Scientist: A lone tryptophan sits in a loop at this site, among helices and an exposed strand. The target is a DUF3783 domain-containing protein from Archaea: MMSSPKKVILLHNFDRAGYTKLVSALNSVGLSENTIVAVTTPVTLEWKVSDLIDELFSEDESLRKERQE

The starting design is a 92-residue minibinder: EIEINYKGFEKSKDEPFGYSAEIDGVKVDLYLNSEAEGYVSLLLVIEKSDNSKEVVKKVVEILLKNNPGVLIIVFLVDYKGKIEEPLDVYEN

Co-folded model of the target and the binder:
């Protein structure tokens, strides 16, 4: 029964190497399990942040329900 | 970190996480959207047309062929706004 709030990290203007370093650091300190790491895209950059966050959580929640028995 | 194989797509010069292809004469863009434990969410952007659903199927086939055992969520958006975006989970 884990209903801890997921965290969101939104990355803007990272290159691939920086992205990799950040994800590795999250793993090393035990934060990967309940953190969504998102990157901006030309499309979602135009969205309200609240809309993006809502969509990220909706995707994550759908996967969790699908994996529950 | 889950690393996606983007074979079949051309890496964007201006977007470090962006890729593109032309399938059946329709341009598509593919972006990393997010990553979490156990999955990668990709944003597929496609010009709205009568062919859009068939092109989406072909994109998914390419991704699944090249990424066996990886859980991929495809999130469909058009270039001028959003279209109905069913959450689709794909794995090989």
């Amino acid at each position: 029964m884990m209903s801890s709030p997921k965290k969101v990290i939104l990355l803007h203007n990272f290159d691939r190497a920086g992205y990799t370093k950040l994800v590795s650091a999250l793993n090393s300190v035990g934060l990967s399990e309940n953190t969504i790491v998102a990157v901006t895209t030309p499309v979602t950059l135009e969205w309200k942040v609240s809309d993006l966050i809502d969509e990220l959580f909706s995707e994550d929640e759908s996967l969790r329900k699908e994996r529950q028995e | 970190e889950i690393e996606i194989n983007y074979k079949g797509f051309e890496k964007s010069k201006d977007e470090p996480f962006g890729y593109s292809a032309e399938i059946d004469g329709v341009k598509v863009d593919l972006y990393l959207n997010s990553e979490a434990e156990g999955y990668v969410s990709l944003l597929l952007v496609i010009e709205k047309s009568d062919n859009s659903k068939e092109v989406v199927k072909k994109v998914v086939e390419i991704l699944l062929k090249n990424n066996p055992g990886v859980l991929i969520i495809v999130f469909l958006v058009d270039y001028k706004g959003k279209i109905e975006e069913p959450l689709d989970v794909y794995e090989n």

How do they meet?

Colleague: The binder's second strand pairs with the target's backbone at Val37 and Val39. The target's Arg16 and Tyr19 lie to one side, and its Trp47 and a helix bearing Glu55, Glu59 and Asp60 to the other. Nothing here has been made or tested, so structures and outcomes are all predictions. Each variant is compared with the template, the best design so far.

Scientist: Does mutating the binder's Ser41 to Lys and Leu43 to Trp tend to improve or spoil binding?

Colleague: It is predicted to spoil it badly. In the third strand, Ser41 hydrogen-bonds to the target's Glu59, which lysine only grazes. Tryptophan keeps Leu43's contact with the target's Val43 but trades Thr41 for Thr44. The binder's Phe75 also leaves the target's Trp47 and Glu55, so the added bulk may disturb the fit.

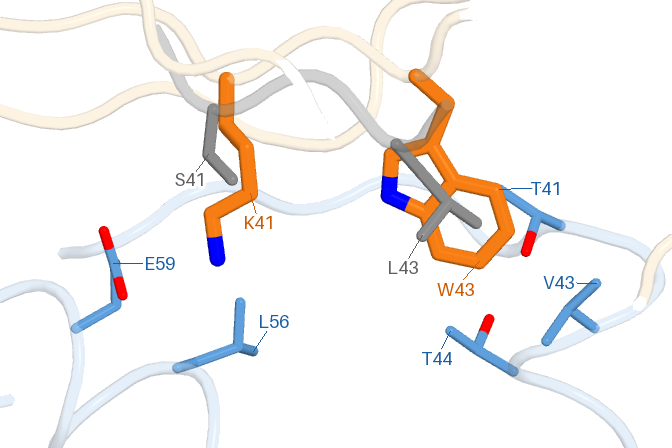
Ser41 to Lys and Leu43 to Trp, with old side chains gray, new ones orange and the target's Thr41, Val43, Thr44, Leu56 and Glu59 blue. Dashes in these pictures mark polar contacts in a single prediction; the text follows the consensus of the predictions, so the two can differ.

Scientist: I need something at least as good as the template. Does Phe17 to Met with Leu71 to Ile clear that bar?

Colleague: No, it is predicted to fall far short. In the template's loops, Phe17 lies against the target's Asp15, Arg16, Tyr19 and Val39, and Leu71 against the target's Leu63. The variant has no reliable placement, so its contacts cannot tell us why.

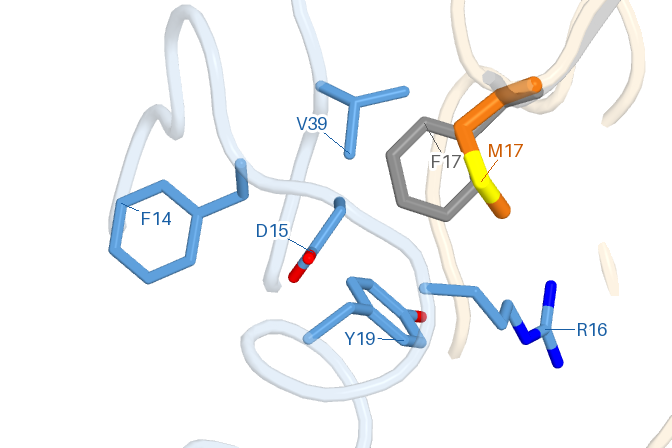
Phe17 to Met, overlaid on the template's pose, beside the target's Asp15, Arg16, Tyr19 and Val39.

Scientist: Imagine changing only Asn33 to Leu and Phe75 to Arg. How would affinity compare?

Colleague: Predicted affinity is higher, and this becomes the template. Leu33 keeps the backbone bond to the target's Val39 and adds a hydrophobic contact with Leu56. In the fourth strand, Phe75 touches the target's Trp47 and Glu55, whereas arginine forms salt bridges with Glu55 and Glu59, a natural match for an acidic helix. The binder's Ser34 also gains a hydrogen bond to that Glu59. Either mutation could be responsible.

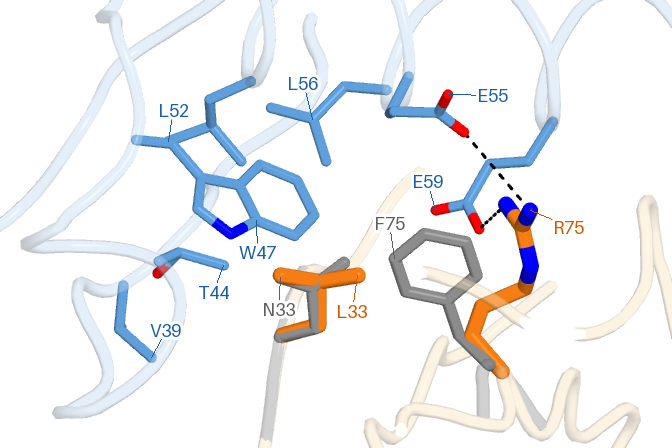
Asn33 to Leu and Phe75 to Arg, near the target's Val39, Trp47, Glu55, Leu56 and Glu59.

Scientist: Does Leu33 to Phe with Leu71 to Val help or hurt?

Colleague: Neither, by the prediction, so the template stays. The ring keeps the target's Leu56 and reaches Thr44, Leu52 and Glu59, while Val71 shifts from the target's Leu63 to Arg67. The binder's Leu43 and Arg75 each lose some packing, which may offset the gains.

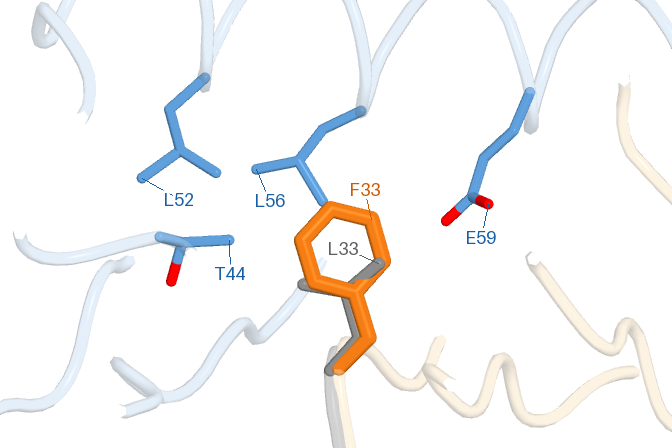
Leu33 to Phe, among the target's Thr44, Leu52, Leu56 and Glu59.

Scientist: Does Ser34 to Trp with Ser41 to Met hold its own?

Colleague: No, modelled binding is far weaker. Both serines hydrogen-bond to the target's Glu59, and neither replacement does. Trp34 spreads from the target's Ala38 to Ile36 and Asp60, and Met41 merely rests against Glu59. Burying a carboxylate without its partners is probably costly.

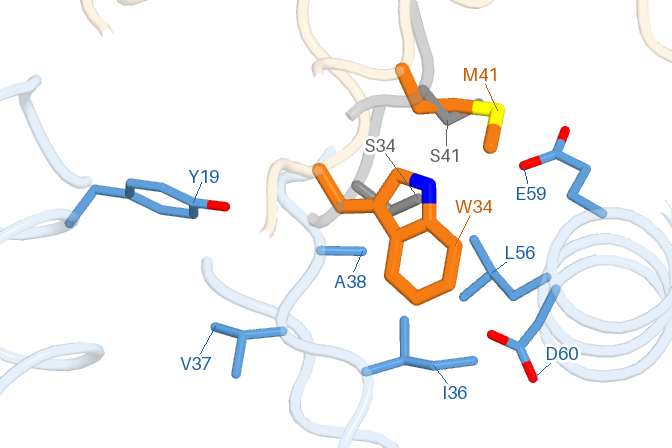
Ser34 to Trp and Ser41 to Met, by the target's Ile36, Ala38, Glu59 and Asp60.

Scientist: Suppose Leu33 goes to Lys and Glu37 to Arg. Where does affinity land?

Colleague: It is expected to be roughly unchanged, and neither mutation is kept. Lys33 trades the target's Leu56 for salt bridges with Glu55 and Glu59. Arg37 turns a repulsion with the target's Glu33 into a salt bridge, but loses a hydrogen bond to Arg64. The binder's Ser34 also loses its bond to the target's Glu59. Exposed charge pairs must compete with water, so they may gain little.

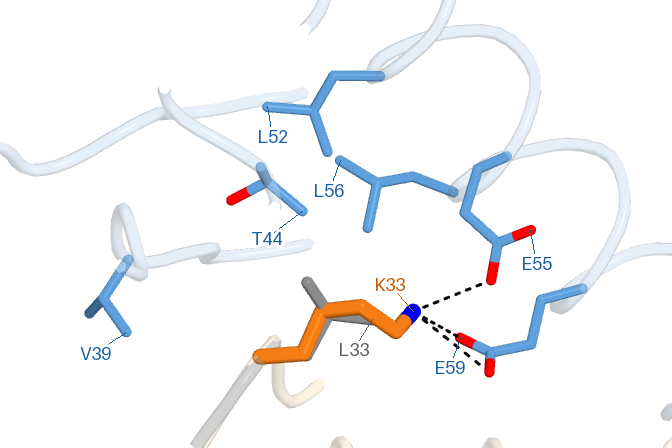
Leu33 to Lys, near the target's Val39, Glu55, Leu56 and Glu59.

Scientist: Is Phe17 to Tyr with Arg75 to Ala a gain or a loss?

Colleague: A large predicted loss. Alanine cannot make Arg75's salt bridges, and tyrosine adds a hydroxyl to the ring nestled by the target's Tyr19 and Val39. With no trustworthy bound structure, both explanations remain guesses.

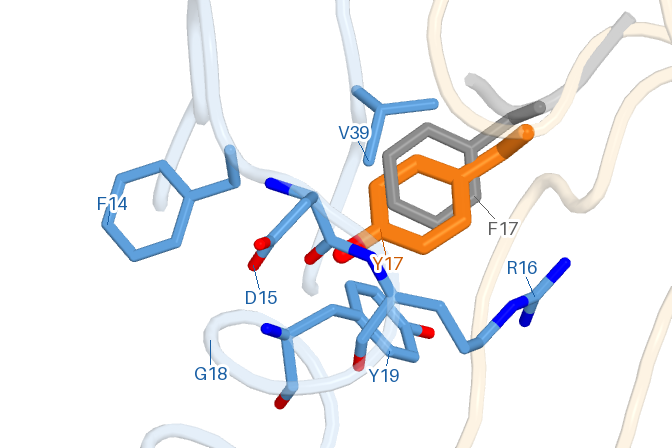
Phe17 to Tyr, overlaid on the template's pose, beside the target's Asp15, Arg16, Tyr19 and Val39.

Scientist: Does Ser41 to Met with Arg75 to Gln measure up to the template?

Colleague: No, it falls short in the prediction. Gln75 hydrogen-bonds to the target's Glu55 but has no charge for salt bridges. Met41 touches the target's Glu59 without bonding to it, and the binder's Ser34 lets go too. That glutamate seems to need polar partners.

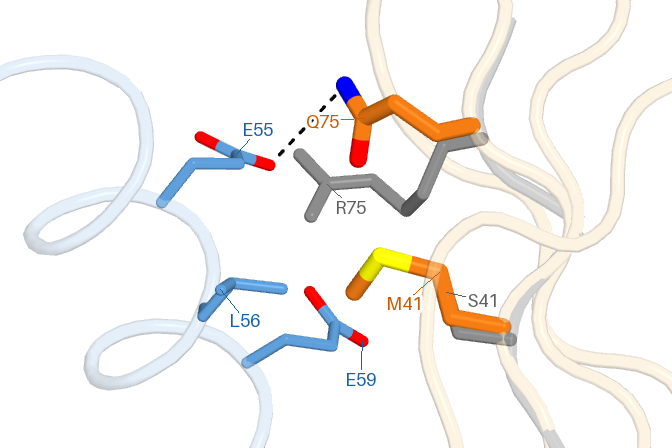
Ser41 to Met and Arg75 to Gln, facing the target's Glu55, Leu56 and Glu59.

Scientist: Picture Ser34 to Met with Ile83 to Val. What happens to affinity?

Colleague: Computed affinity is much lower. Met34 adds contacts with the target's Ile36 and Leu56 but gives up the hydrogen bond to Glu59. The binder's Ala36 loses the target's Ile36, which suggests crowding along the paired strand. The shorter Val83, in a loop, still reaches the target's Trp47 but no longer Glu55.

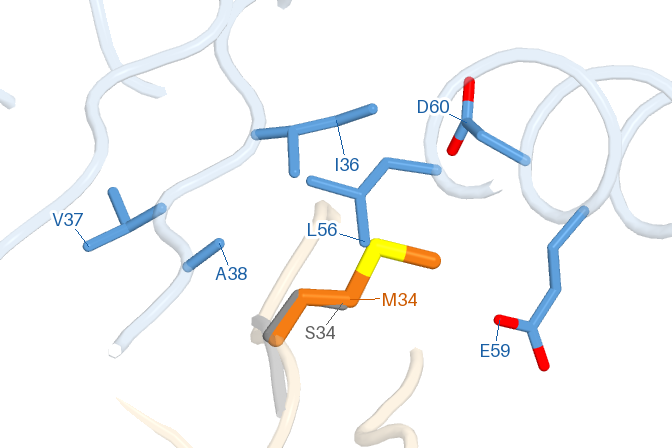
Ser34 to Met, among the target's Ile36, Ala38, Leu56 and Glu59.

Scientist: Would Tyr39 to Phe with Val45 to Glu improve binding or spoil it?

Colleague: The prediction is that it spoils it severely. Tyr39, in the third strand, lies against the target's Leu63 and hydrogen-bonds to Asp60, using a hydroxyl that phenylalanine lacks. Glu45 puts a charge where the starting design has a hydrophobic contact with the target's Val43. Either could matter, but the variant's position is too uncertain to say.

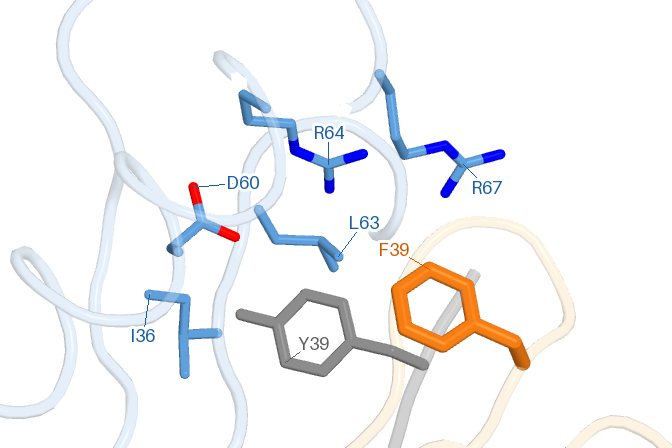
Tyr39 to Phe, overlaid on the template's pose, near the target's Asp60 and Leu63.

Scientist: Is Glu1 to Tyr with Glu35 to Leu at least as good as the template?

Colleague: No, it is modelled as weaker. At the binder's tip, Glu1 has a salt bridge with the target's Arg16 and a hydrogen bond to Thr20. Tyrosine leaves both, lying against Val23, Ser32 and Val37 and bonding to the backbone of Thr35. Leu35 preserves the strand pairing and touches the target's Val23, but cannot make Glu35's hydrogen bond to the target's Tyr19.

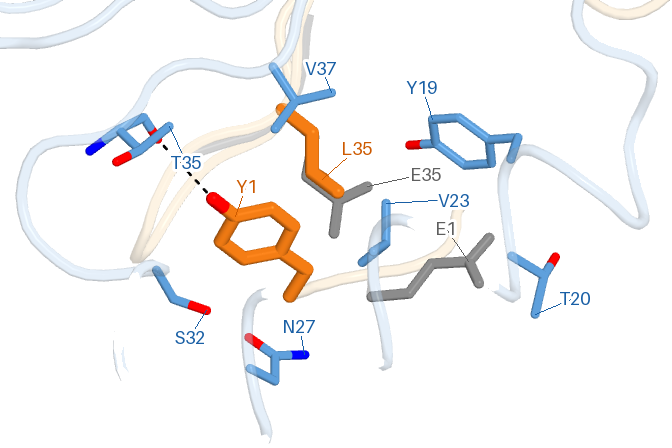
Glu1 to Tyr and Glu35 to Leu, around the target's Tyr19, Thr20, Val23, Ser32, Thr35 and Val37.

Scientist: How would a version with Phe17 to Met and Tyr39 to Asn compare?

Colleague: Its predicted affinity is far lower. Met17 retains the target's Asp15 and Tyr19 but loses Arg16 and Val39. Asn39 retains the target's Leu63 but loses Asp60. Both rings seem to span surfaces that their replacements only partly cover.

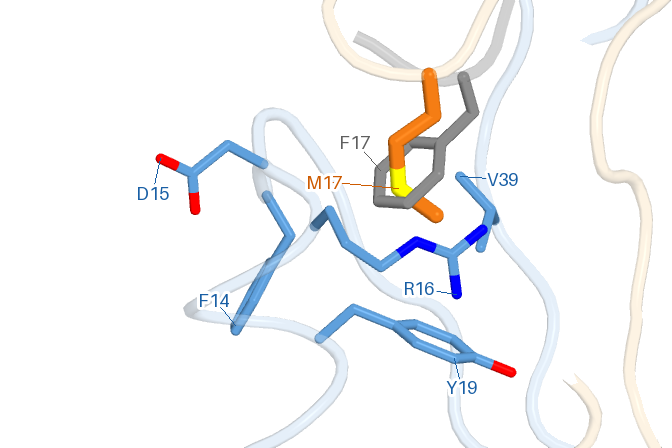
Phe17 to Met, beside the target's Asp15, Arg16, Tyr19 and Val39.

Scientist: Which way does Glu35 to Ile with Glu37 to Trp push binding?

Colleague: Downward, in the prediction. Ile35 keeps the backbone pairing and touches the target's Tyr19, but without the hydrogen bond, a loss shared with the leucine variant. Trp37 only brushes the target's Glu33 and drops the bond to Arg64. The binder's Glu1 also slips off the target's Tyr19 and Thr20.

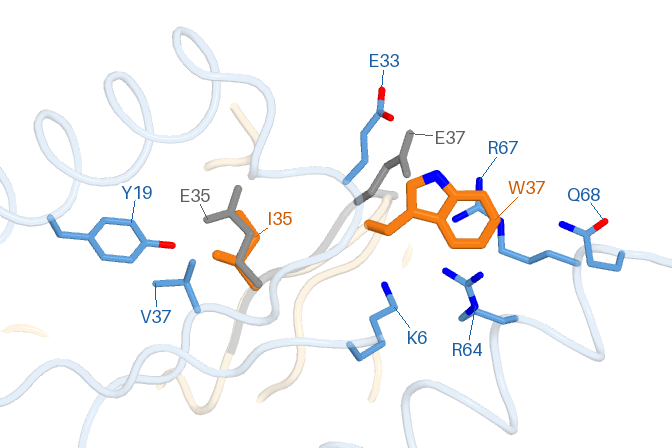
Glu35 to Ile and Glu37 to Trp, near the target's Tyr19, Glu33, Val37 and Arg64.

Scientist: Does Leu43 to Ser with Leu71 to Ala meet the bar?

Colleague: No, it is expected to bind less well. Ser43 gives up the target's Val43 and finds no lasting partner. Ala71 leaves the target's Leu63 and scarcely reaches Arg67. Both probably remove useful hydrophobic surface.

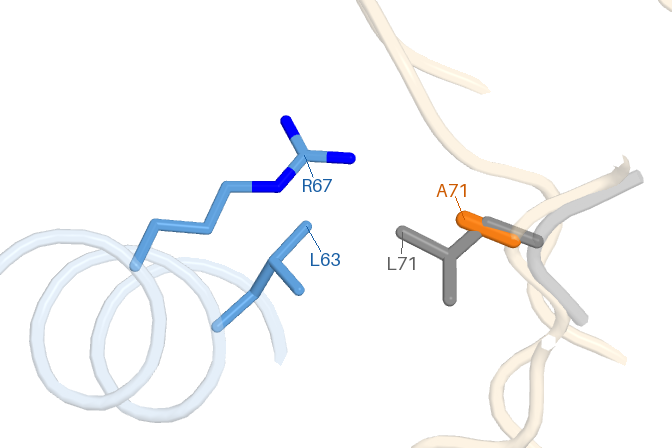
Leu71 to Ala, by the target's Leu63 and Arg67.

Scientist: Imagine Glu1 to Met with Leu43 to Asn. How does affinity compare?

Colleague: Modelled affinity is lower. Met1 still touches the target's Thr20 and Val23, but without the polar bonds to Arg16 and Thr20. Asn43 loses the target's Val43 and only skims Thr41 and Thr44. A polar amide may suit that valine poorly, though the mutations cannot be separated.

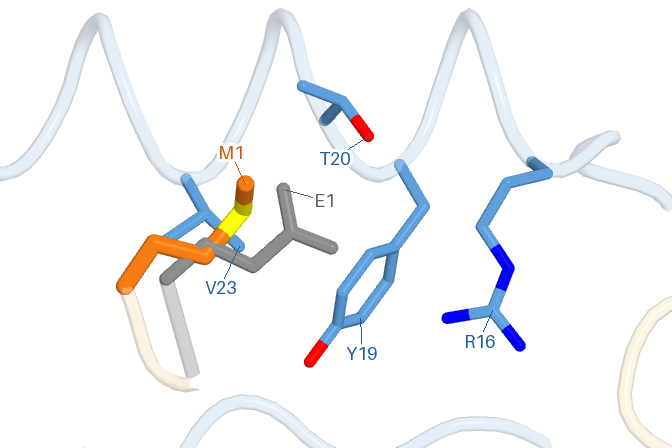
Glu1 to Met, near the target's Arg16, Tyr19, Thr20 and Val23.

Scientist: Does Tyr6 to Lys with Glu37 to Asp tend to help or harm?

Colleague: It is predicted to harm binding. Tyr6, in a loop, hardly meets the target's Arg16, and lysine makes no stable contact. Asp37 stays against the target's Glu33 but loses the bond to Arg64, and the binder's Glu1 leaves the target's Thr20. These modest changes do not clearly explain the drop.

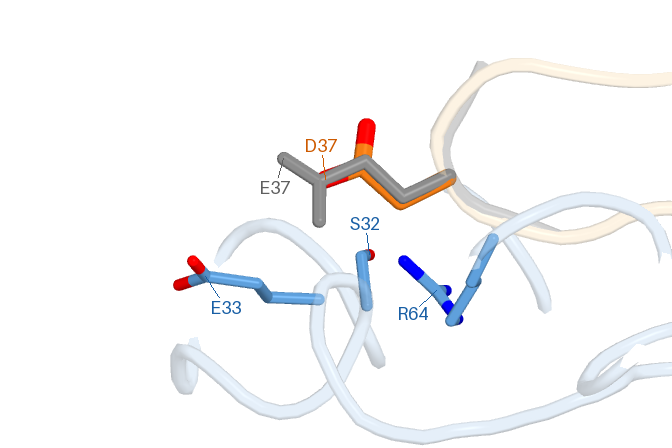
Glu37 to Asp, by the target's Ser32, Glu33 and Arg64.

Scientist: Does Glu1 to Ser with Leu32 to Phe match the template?

Colleague: Yes, it is predicted to surpass it, and both mutations are kept. Ser1 touches only the target's Val23, so the salt bridge with Arg16 appears dispensable. In the paired strand, Phe32 meets the same target residues as leucine, Tyr19 and Val39, and the binder's Glu35 gains packing against that tyrosine. The ring may fill the space better, but the contacts do not settle which mutation helps.

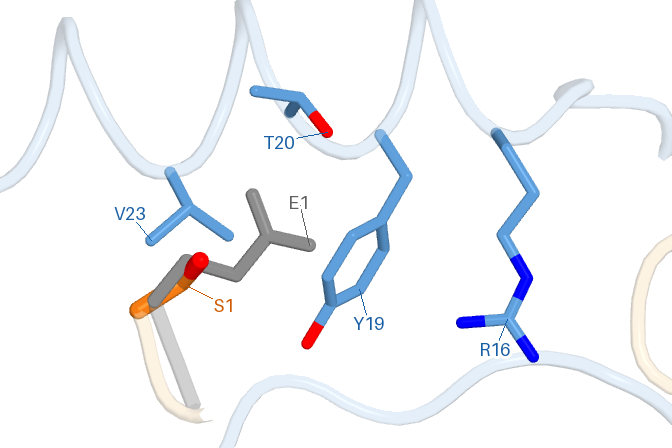
Glu1 to Ser, near the target's Arg16, Tyr19, Thr20 and Val23.

Scientist: Which design comes out best overall?

Colleague: That one, carrying Glu1 to Ser, Leu32 to Phe, Asn33 to Leu and Phe75 to Arg: SIEINYKGFEKSKDEPFGYSAEIDGVKVDLYFLSEAEGYVSLLLVIEKSDNSKEVVKKVVEILLKNNPGVLIIVRLVDYKGKIEEPLDVYEN

It is predicted to bind better than the starting design, with a confidently modelled interface.

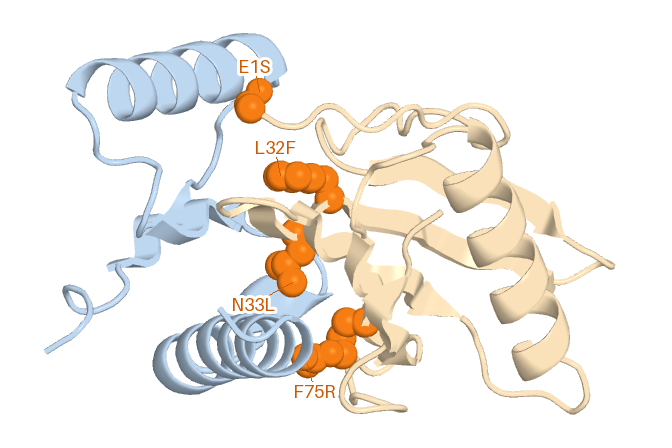
The whole final complex, with the target pale blue, the binder pale orange and the side chains that differ from the start as orange spheres.

Scientist: So what does this target want from a binder?

Colleague: Mutations come in pairs, so each preference is an inference. The predictions favor strand pairing through the binder's Leu33 and Glu35, with the target's Tyr19 and Val39 covered by Phe17 and Phe32 and that tyrosine hydrogen-bonded by Glu35. For the acidic helix, they favor Arg75 against the target's Glu55 and Glu59, small serines at binder positions 34 and 41, and Tyr39 bonded to the target's Asp60. They also favor keeping the binder's Leu43, with hydrophobic residues at 71 and 83 facing the target's Leu63 and Trp47. Binder position 33 appears tolerant of leucine, phenylalanine or lysine.

They argue against enlarging those two serines, replacing Phe17 or Tyr39, making position 43 polar or bulky, making position 35 hydrophobic, and removing the charge at 75.